# Substitutions in a minibinder against a DUF1798 protein

The target was a DUF1798 family protein from Bacillaceae. Its site combined helices and neighbouring loops, with aromatic and aliphatic side chains bordered by both acidic and basic ones.

Target sequence: MDNQKVYILTLKLIQENQFLLNTYMNVRESGMAKDFFQDVQPYCDELKAAIDEWLPLAVLWVETNQPKHLFAIQLKNTAENLQMVSVRAFYPETSLKRFKSHIQSIDYVLNRLKDELEG

The starting design, a 77-residue minibinder: QRRRRRRSRRQRRAVRRYLTRYVRWFRRHVAKDSRLARKLRRIRRKAAAGADPQELIYELIELMEEVLAARDAAAAQ

Co-folded model of the target and the binder:
């Protein structure tokens, strides 16, 4: 299958996950009000499109190559969690500890896939 | 005025799309007859009745955080 495409998309999602953590911290510190439809929705919809392109490729790769300790269910949960944190990043009234934990869980799975794709 | 009505229709459609997305997530994580499930149904009724889309998005985010907090508390036991 196209390992290069899933690799590039995995790197993109690692970067977007880091951007979401930075966004959360910046919004939390500034207290800046966000307009969901002007400021949040366009970003979240673009990220969702990238996740939707990534997930079937990532699942196919994992099911085909059967790497140790990396399973399709983890990829599916990561896709769901990444979509969820993408909105939450702009609403810092939420728990800092819980948000960071979700970012860390997403980062772990994406980097596991990245490492497997690298060889 | 016309611009505000067109924007409002787009926003209401967007809210309904996000509610549908989160209903699936919600059903996997919350018991059907719980307080949190009743809260989601109330938000959905407000959306069908044309409530302010900005307010509904905020309510949905708050509900999502309540669900996550409940799951964390259950996992700690």
């Amino acid at each position: 299958m196209d390992n290069q495409k899933v690799y590039i998309l995995t790197l993109k999602l690692i970067q977007e996950n880091q951007f979401l953590l930075n966004t959360y911290m910046n919004v939390r510190e500034s207290g800046m009000a966000k307009d969901f439809f002007q400021d949040v929705q366009p970003y979240c919809d673009e990220l969702k499109a990238a996740i939707d392109e990534w997930l079937p490729l990532a699942v196919l790769w994992v099911e085909t190559n059967q790497p140790k300790h990396l399973f399709a269910i983890q990829l599916k949960n990561t896709a769901e969690n990444l979509q969820m944190v993408s909105v939450r990043a702009f609403y810092p009234e939420t728990s800092l500890k819980r948000f960071k934990s979700h970012i860390q869980s997403i980062d772990y799975v994406l980097n596991r896939l990245k490492d497997e794709l690298e060889g | 005025q016309r611009r505000r009505r067109r924007r409002s229709r787009r926003q209401r459609r967007a809210v309904r799309r996000y509610l549908t997305r989160y209903v699936r997530w919600f059903r996997r994580h919350v018991a059907k007859d719980s307080r949190l499930a009743r809260k989601l149904r109330r938000i959905r009724r407000k959306a069908a009745a044309g409530a302010d889309p900005q307010e509904l998005i905020y309510e949905l985010i708050e509900l999502m955080e309540e669900v996550l907090a409940a799951r964390d508390a259950a996992a700690a036991q």

All structures and binding effects described here were computed, and none were measured.

At the start, the binder's helix 1 ran from target F37 toward target E80 and M84, while its helix 3 stretched from target F36 past Y91 to R88 and R98. Each variant was made from the best design so far and compared with it. Substituted positions always belong to the binder.

## The F37 loop and the ends of helix 3

Our model suggested that A to M at position 14, Q to S at position 54 and D to S at position 72 together hindered recognition of the target. Methionine reached target Q41 as well as F37, but the serines gave up a hydrogen bond to target D35 and a salt bridge to target R98. Those polar losses may have outweighed the added packing.

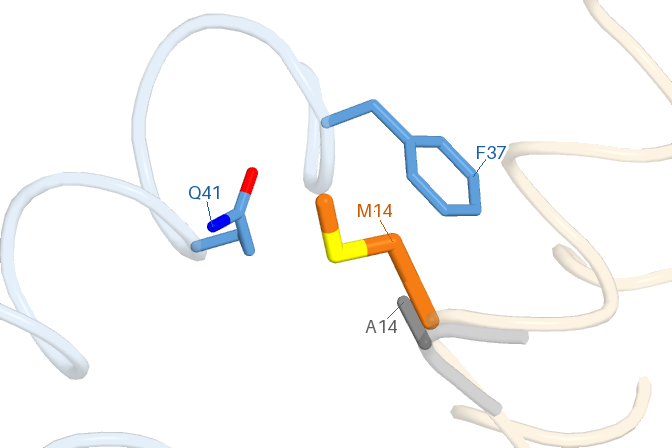
A to M at position 14 beside target F37 and Q41, with the old side chain gray, the new one orange and target residues blue. Only one of the repeated predictions is pictured each time, with dashes for its possible hydrogen bonds; the text counts only contacts that most of the models share.

Predicted binding strength with I to A at position 57 and D to N at position 72 was far lower than for the starting design. The variant could not be placed reliably on the target. Previously, binder I57 had rested against target F36 and binder D72 had paired with target R98, so lost bulk, lost charge or both could have been responsible.

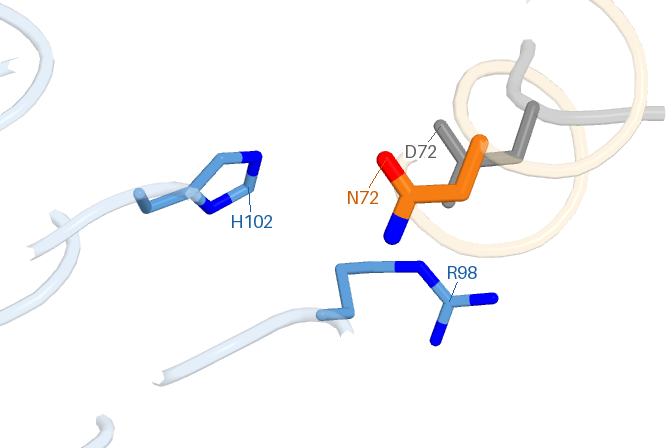
D to N at position 72, overlaid on the earlier design's pose, with target R98 and H102.

The combination of Q to I at position 11, Q to W at position 54 and D to Q at position 72 was computed to be very unfavorable for binding. No trustworthy arrangement emerged. Both original glutamines had touched target F37, and the substitutions presumably also disturbed the polar links to target D35 and R98.

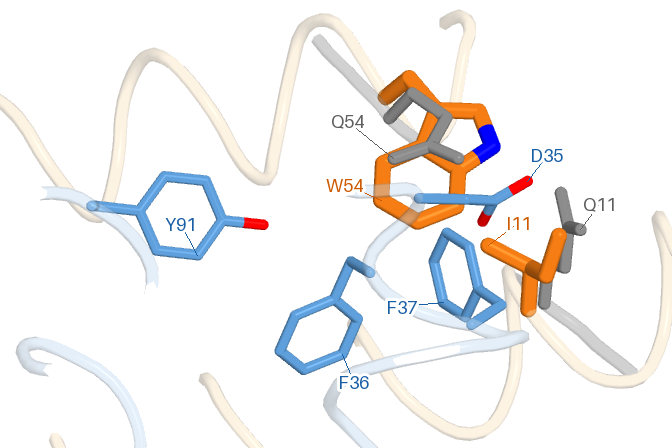
Q to W at position 54 and Q to I at position 11, overlaid on the earlier pose, with target D35, F36, F37 and Y91.

Next came H to R at position 29 with E to H at position 65. Predicted call: much weaker binding. The binder's placement became uncertain. Its H29 had only grazed target E80, whereas its E65 had formed salt bridges with target R88 and R98, making the missing carboxylate the likelier cause, though this was not isolated.

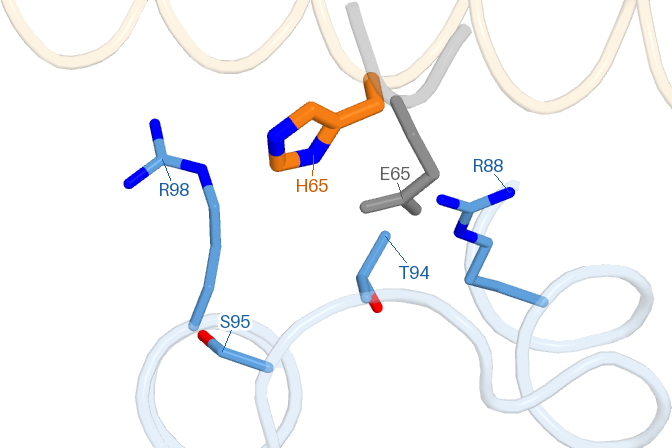
E to H at position 65, with target R88, T94, S95 and R98.

The model indicated that P to L at position 53 with I to A at position 57 impaired recognition. Leucine touched target F36 in addition to F37, while alanine met target Y91 instead of F36. Contacts formed elsewhere, but binder A14 and Q54 both came away from target F37. The smaller side chain at 57 may have let the helix settle differently.

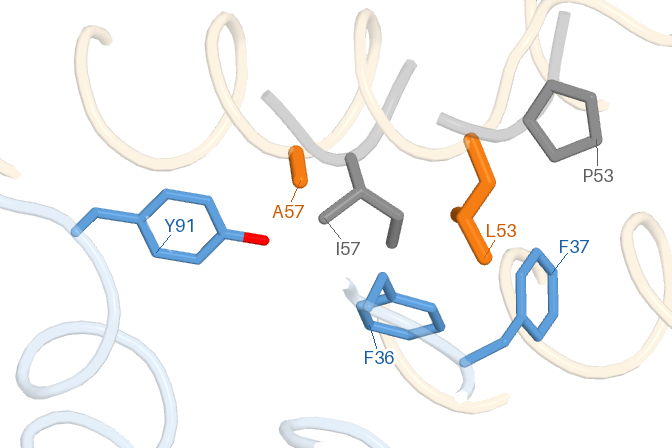
I to A at position 57 and P to L at position 53, with target F36, F37 and Y91.

With Q to E at position 11 alone, predicted binding strength was about level with the start. Glutamate still lay against target F37. It also sat near the like charge of target D35, a repulsion perhaps offset by a new salt bridge from binder R7 to that aspartate. The starting design remained the best so far.

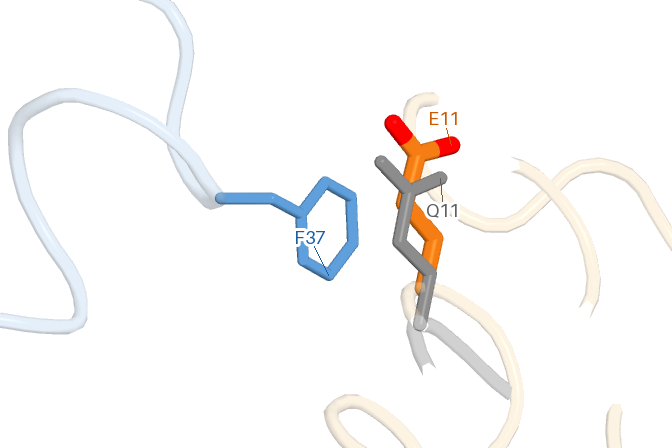
Q to E at position 11, beside target F37.

## The hydrophobic centre and its edges

Pairing I to F at position 57 with L to E at position 68 was predicted to be favorable for binding, and both were carried forward. Where isoleucine had met target F36, the ring spanned target F36, V87 and Y91. Leucine had lain against target R88 and H102; glutamate made salt bridges to target R88 and R98 and a hydrogen bond to H102.

Both looked like sensible matches, an aromatic ring in a hydrophobic patch and an acid among arginines, but their contributions could not be separated. Meanwhile, binder R17 and Y18 lost their polar bonds to target D45.

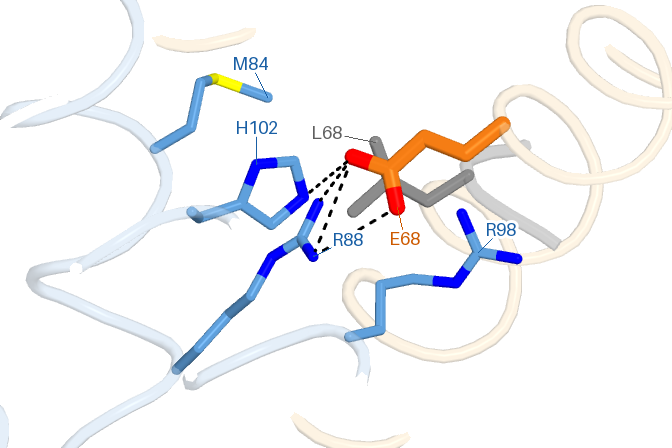
L to E at position 68, with target M84, R88, R98 and H102.

For Y to F at position 18, the predicted call was stronger binding, and the substitution was kept. The ring retained target F36 and C44 and added V87. Tyrosine had already lost its hydrogen bond to target D45, so removing the hydroxyl plausibly spared the cost of burying an unpartnered polar group.

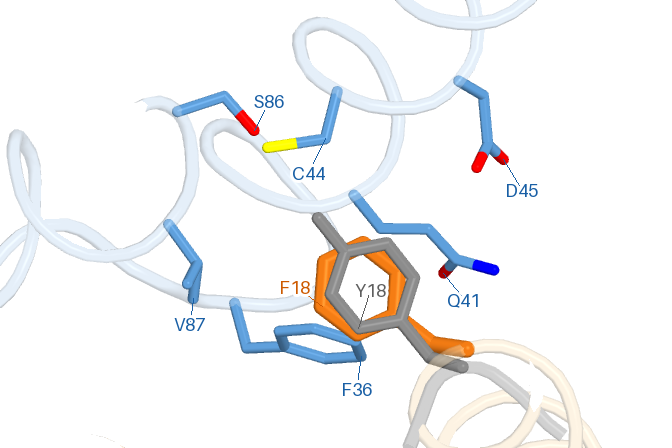
Y to F at position 18, with target F36, Q41, C44, D45, S86 and V87.

Our model suggested that Q to E at position 11 with L to I at position 56 left recognition essentially unchanged, and neither was kept. Glutamate touched target F37 just as glutamine had, and neither side chain at 56 made lasting contact with the target.

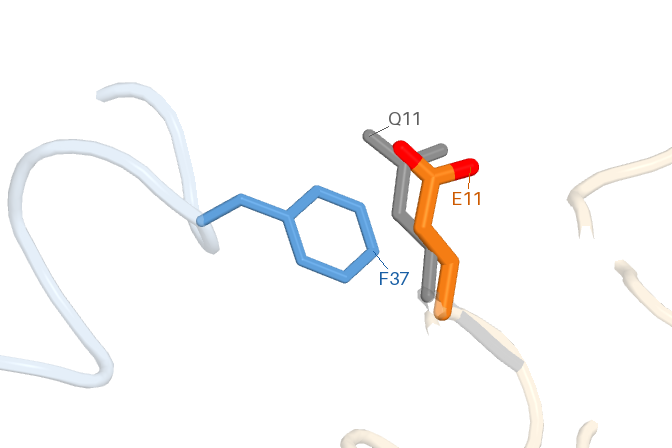
Q to E at position 11, next to target F37.

Modelled binding strength for Y to V at position 22 was far lower than for the best design so far. This helix 1 tyrosine had covered target M84 and V87, whereas valine made no consistent contact. It was probably too short to reach them, and its branched shape also suits helices poorly. New polar contacts from binder R28 and E65 did not compensate.

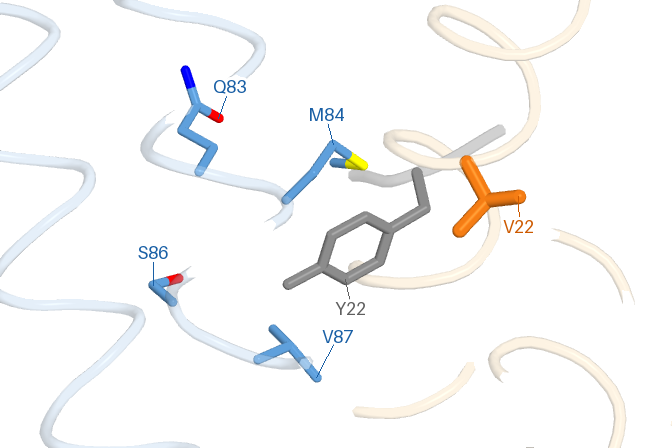
Y to V at position 22, with target Q83, M84, S86 and V87.

## Helix 3, from the aromatic patch to the arginines

Together, Q to N at position 54, I to V at position 61 and E to D at position 68 were computed to favor binding, and all were carried forward. Asparagine exchanged a contact with target Y91 for hydrogen bonds to target D35 and the F36 backbone. Valine kept target R88 and Y91 and met V87 in place of T94. Aspartate preserved glutamate's links to target R88, R98 and H102.

Binder E65 also regained salt bridges to both arginines. Each substitution removed one carbon while keeping the chemistry, which may have let helix 3 seat more snugly.

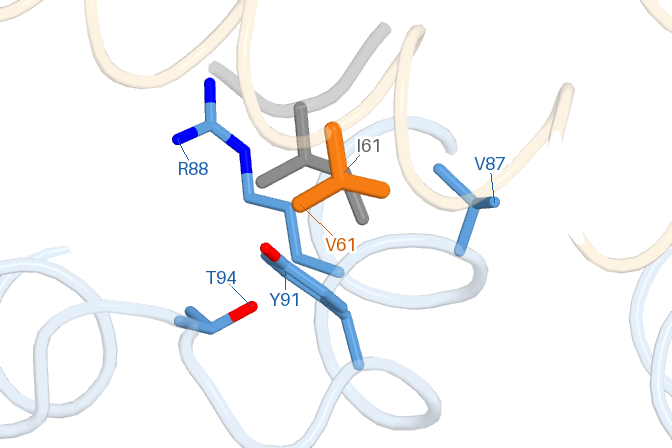
I to V at position 61, with target V87, R88, Y91 and T94.

Next came R to E at position 21, F to W at position 57 and V to G at position 61. Predicted call: greatly reduced binding. Tryptophan reached more of the hydrophobic patch and hydrogen-bonded to the target K34 backbone. However, glutamate lost arginine's salt bridge to target D45, glycine only skimmed target Y91, and binder E65 lost its pairing with target R88. These losses, and glycine's tendency to loosen helices, could have masked any benefit of the larger ring.

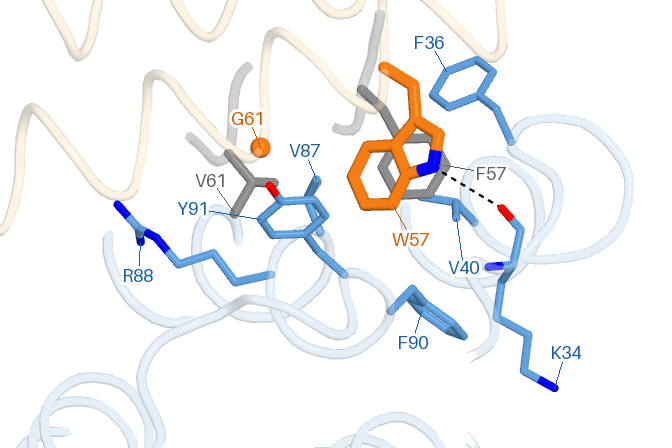
F to W at position 57 and V to G at position 61, with target K34, F36, V40, V87, R88, F90 and Y91.

In the model, F to E at position 57 with E to S at position 65 severely hindered recognition. There was no dependable bound structure to inspect. Judging from the earlier contacts, the pair put a charge among target F36, V40 and F90 while removing one beside target R88 and R98, and both were probably costly.

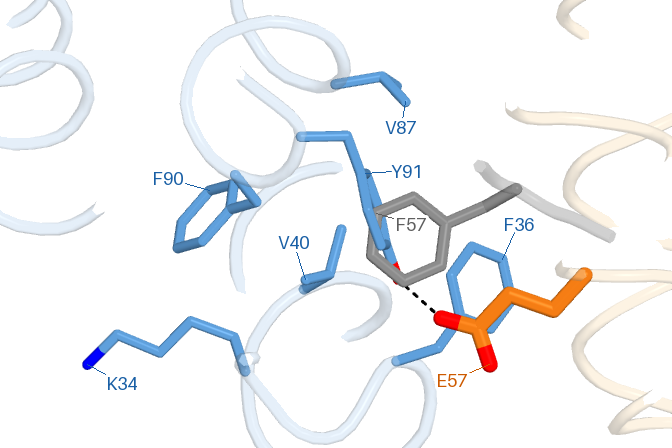
F to E at position 57, with target K34, F36, V40, V87, F90 and Y91.

## The flanks of helix 1

Expected binding strength with Q to E at position 11 and R to E at position 28 was roughly level with the best design so far, which stayed in place. Position 11 still touched target F37. At 28, a salt bridge with target E80 became a meeting of like charges. The contacts did not explain why that cost so little.

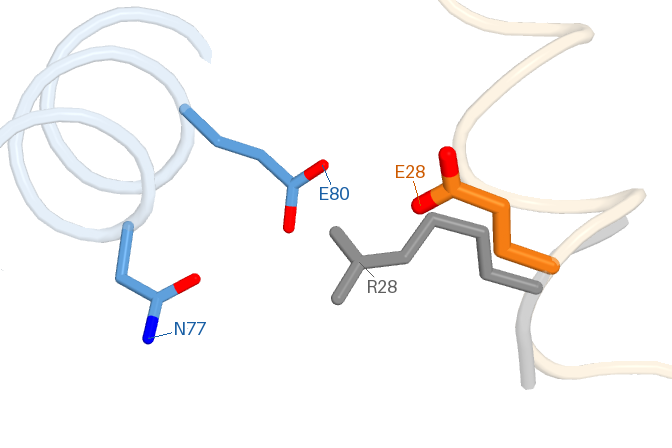
R to E at position 28, with target N77 and E80.

V to T at position 15 was predicted to be about neutral for binding and was not kept. Valine had nestled against target F36 and F37, while the similarly shaped but more polar threonine only brushed them. That packing apparently contributed little.

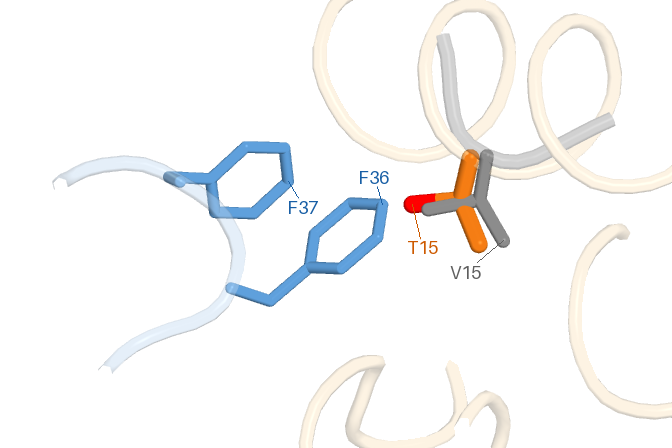
V to T at position 15, with target F36 and F37.

## Around target M84, R88 and the Y91 loop

For M to L at position 64 with D to E at position 72, the predicted call was enhanced binding, and both were carried forward. Leucine touched only target M84, where methionine had also reached V87 and R88. Glutamate kept the salt bridge to target R98 and added packing against it. Elsewhere, binder R21 gained a hydrogen bond to the target C44 backbone, and binder H29 one to target E80. Glutamate's longer reach and greater helix preference may have helped, but neither substitution was tested alone.

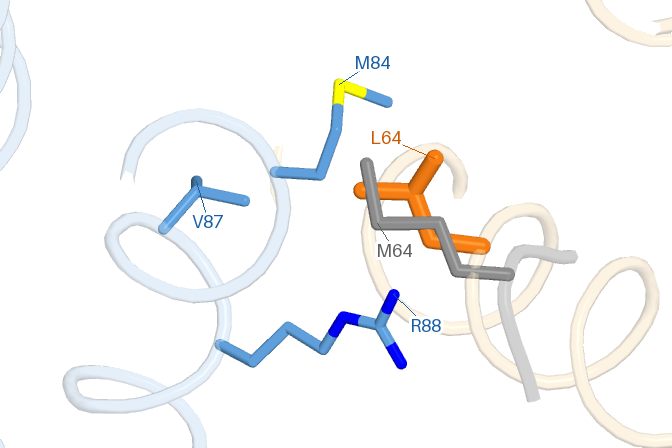
M to L at position 64, with target M84, V87 and R88.

Our model suggested that Q to M at position 11, A to N at position 14 and E to L at position 65 strongly hindered recognition. Contacts at 11 and 14 hardly changed. Leucine merely leaned on target R88, giving up glutamate's salt bridges to target R88 and R98 and its hydrogen bond to the S95 backbone. Losing that network was the most plausible cause, although contacts elsewhere slipped too.

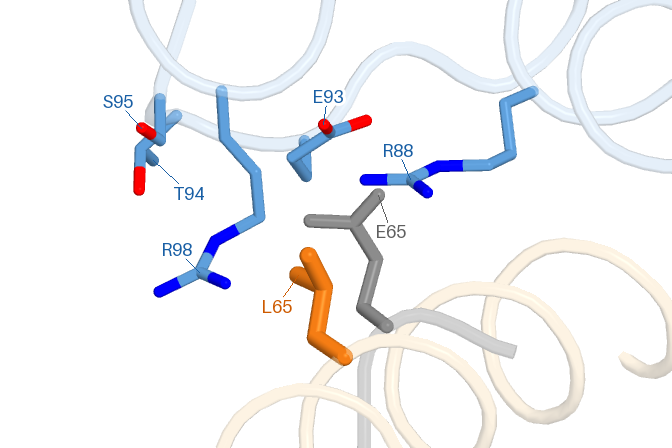
E to L at position 65, with target R88, E93, T94, S95 and R98.

Computed binding strength with N to K at position 54, V to R at position 61 and E to V at position 62 was far below the best design so far. Lysine touched target A33 but lost the hydrogen bonds to D35 and F36, and valine at 62 lost the one to target Y91. Arginine left target V87 and R88 for P92 and E93, while binder F57 parted from target V40 and V87. A long, positive side chain at 61 may have displaced the helix.

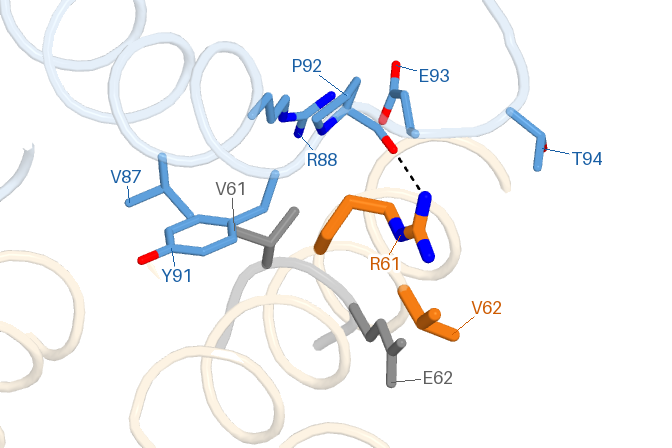
V to R at position 61 and E to V at position 62, with target V87, R88, Y91, P92, E93 and T94.

V to K at position 61 with E to K at position 65 was predicted to be highly unfavorable for binding. The binder found no convincing position on the target. Replacing a hydrophobic contact with target V87 and an acidic partner of target R88 and R98 by lysines probably turned attraction into repulsion.

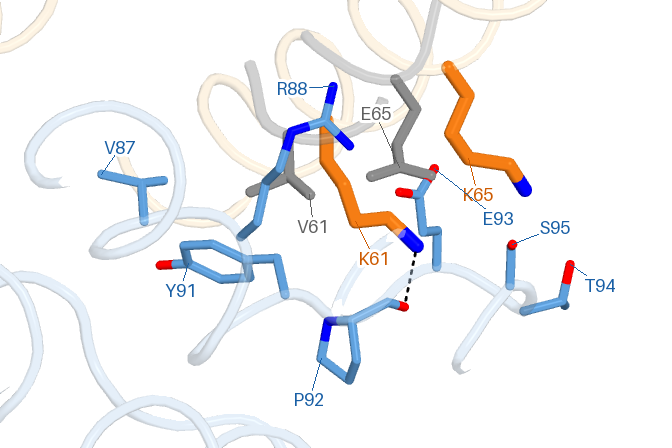
V to K at position 61 and E to K at position 65, with target V87, R88, Y91, P92, E93, T94 and S95.

## The whole interface

The best design overall carried F18, N54, F57, V61, L64, D68 and E72 in place of the starting residues. It was predicted to bind far better than the start, and its interface was modelled with confidence.

Final sequence: QRRRRRRSRRQRRAVRRFLTRYVRWFRRHVAKDSRLARKLRRIRRKAAAGADPNELFYELVELLEEVDAAREAAAAQ

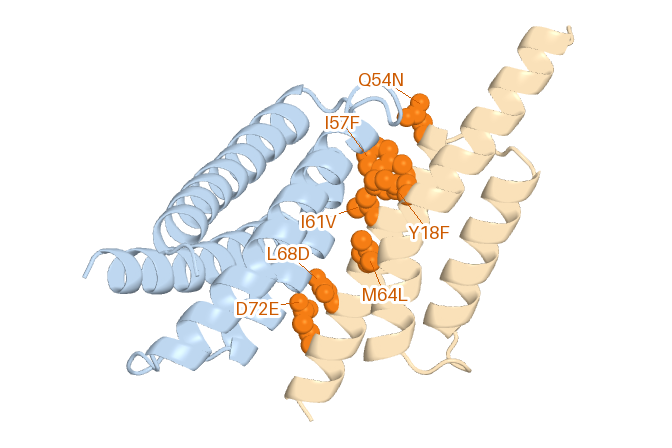
The final complex, with the target pale blue, the binder pale orange and side chains that differ from the start as orange spheres.

The predictions favored a hydrophobic centre covering target F36, M84, V87 and Y91. Single substitutions supported binder F18 over tyrosine and Y22 over valine. Binder F57, a compact V61 and L64 were supported only in combinations, as was N54, which hydrogen-bonded to the target's D35 loop.

They also favored acids at binder positions 65, 68 and 72, facing target R88 and R98. Every variant that replaced E65 fared far worse, though each carried other substitutions too. Positions 11, 15 and 28 were more tolerant, accepting glutamate, threonine and glutamate respectively with little predicted effect.

On these predictions, the things to avoid were shrinking the side chain at 22 or 57, putting a charge at 57, using glycine or a basic residue at 61, and removing the acids that faced the target's arginines.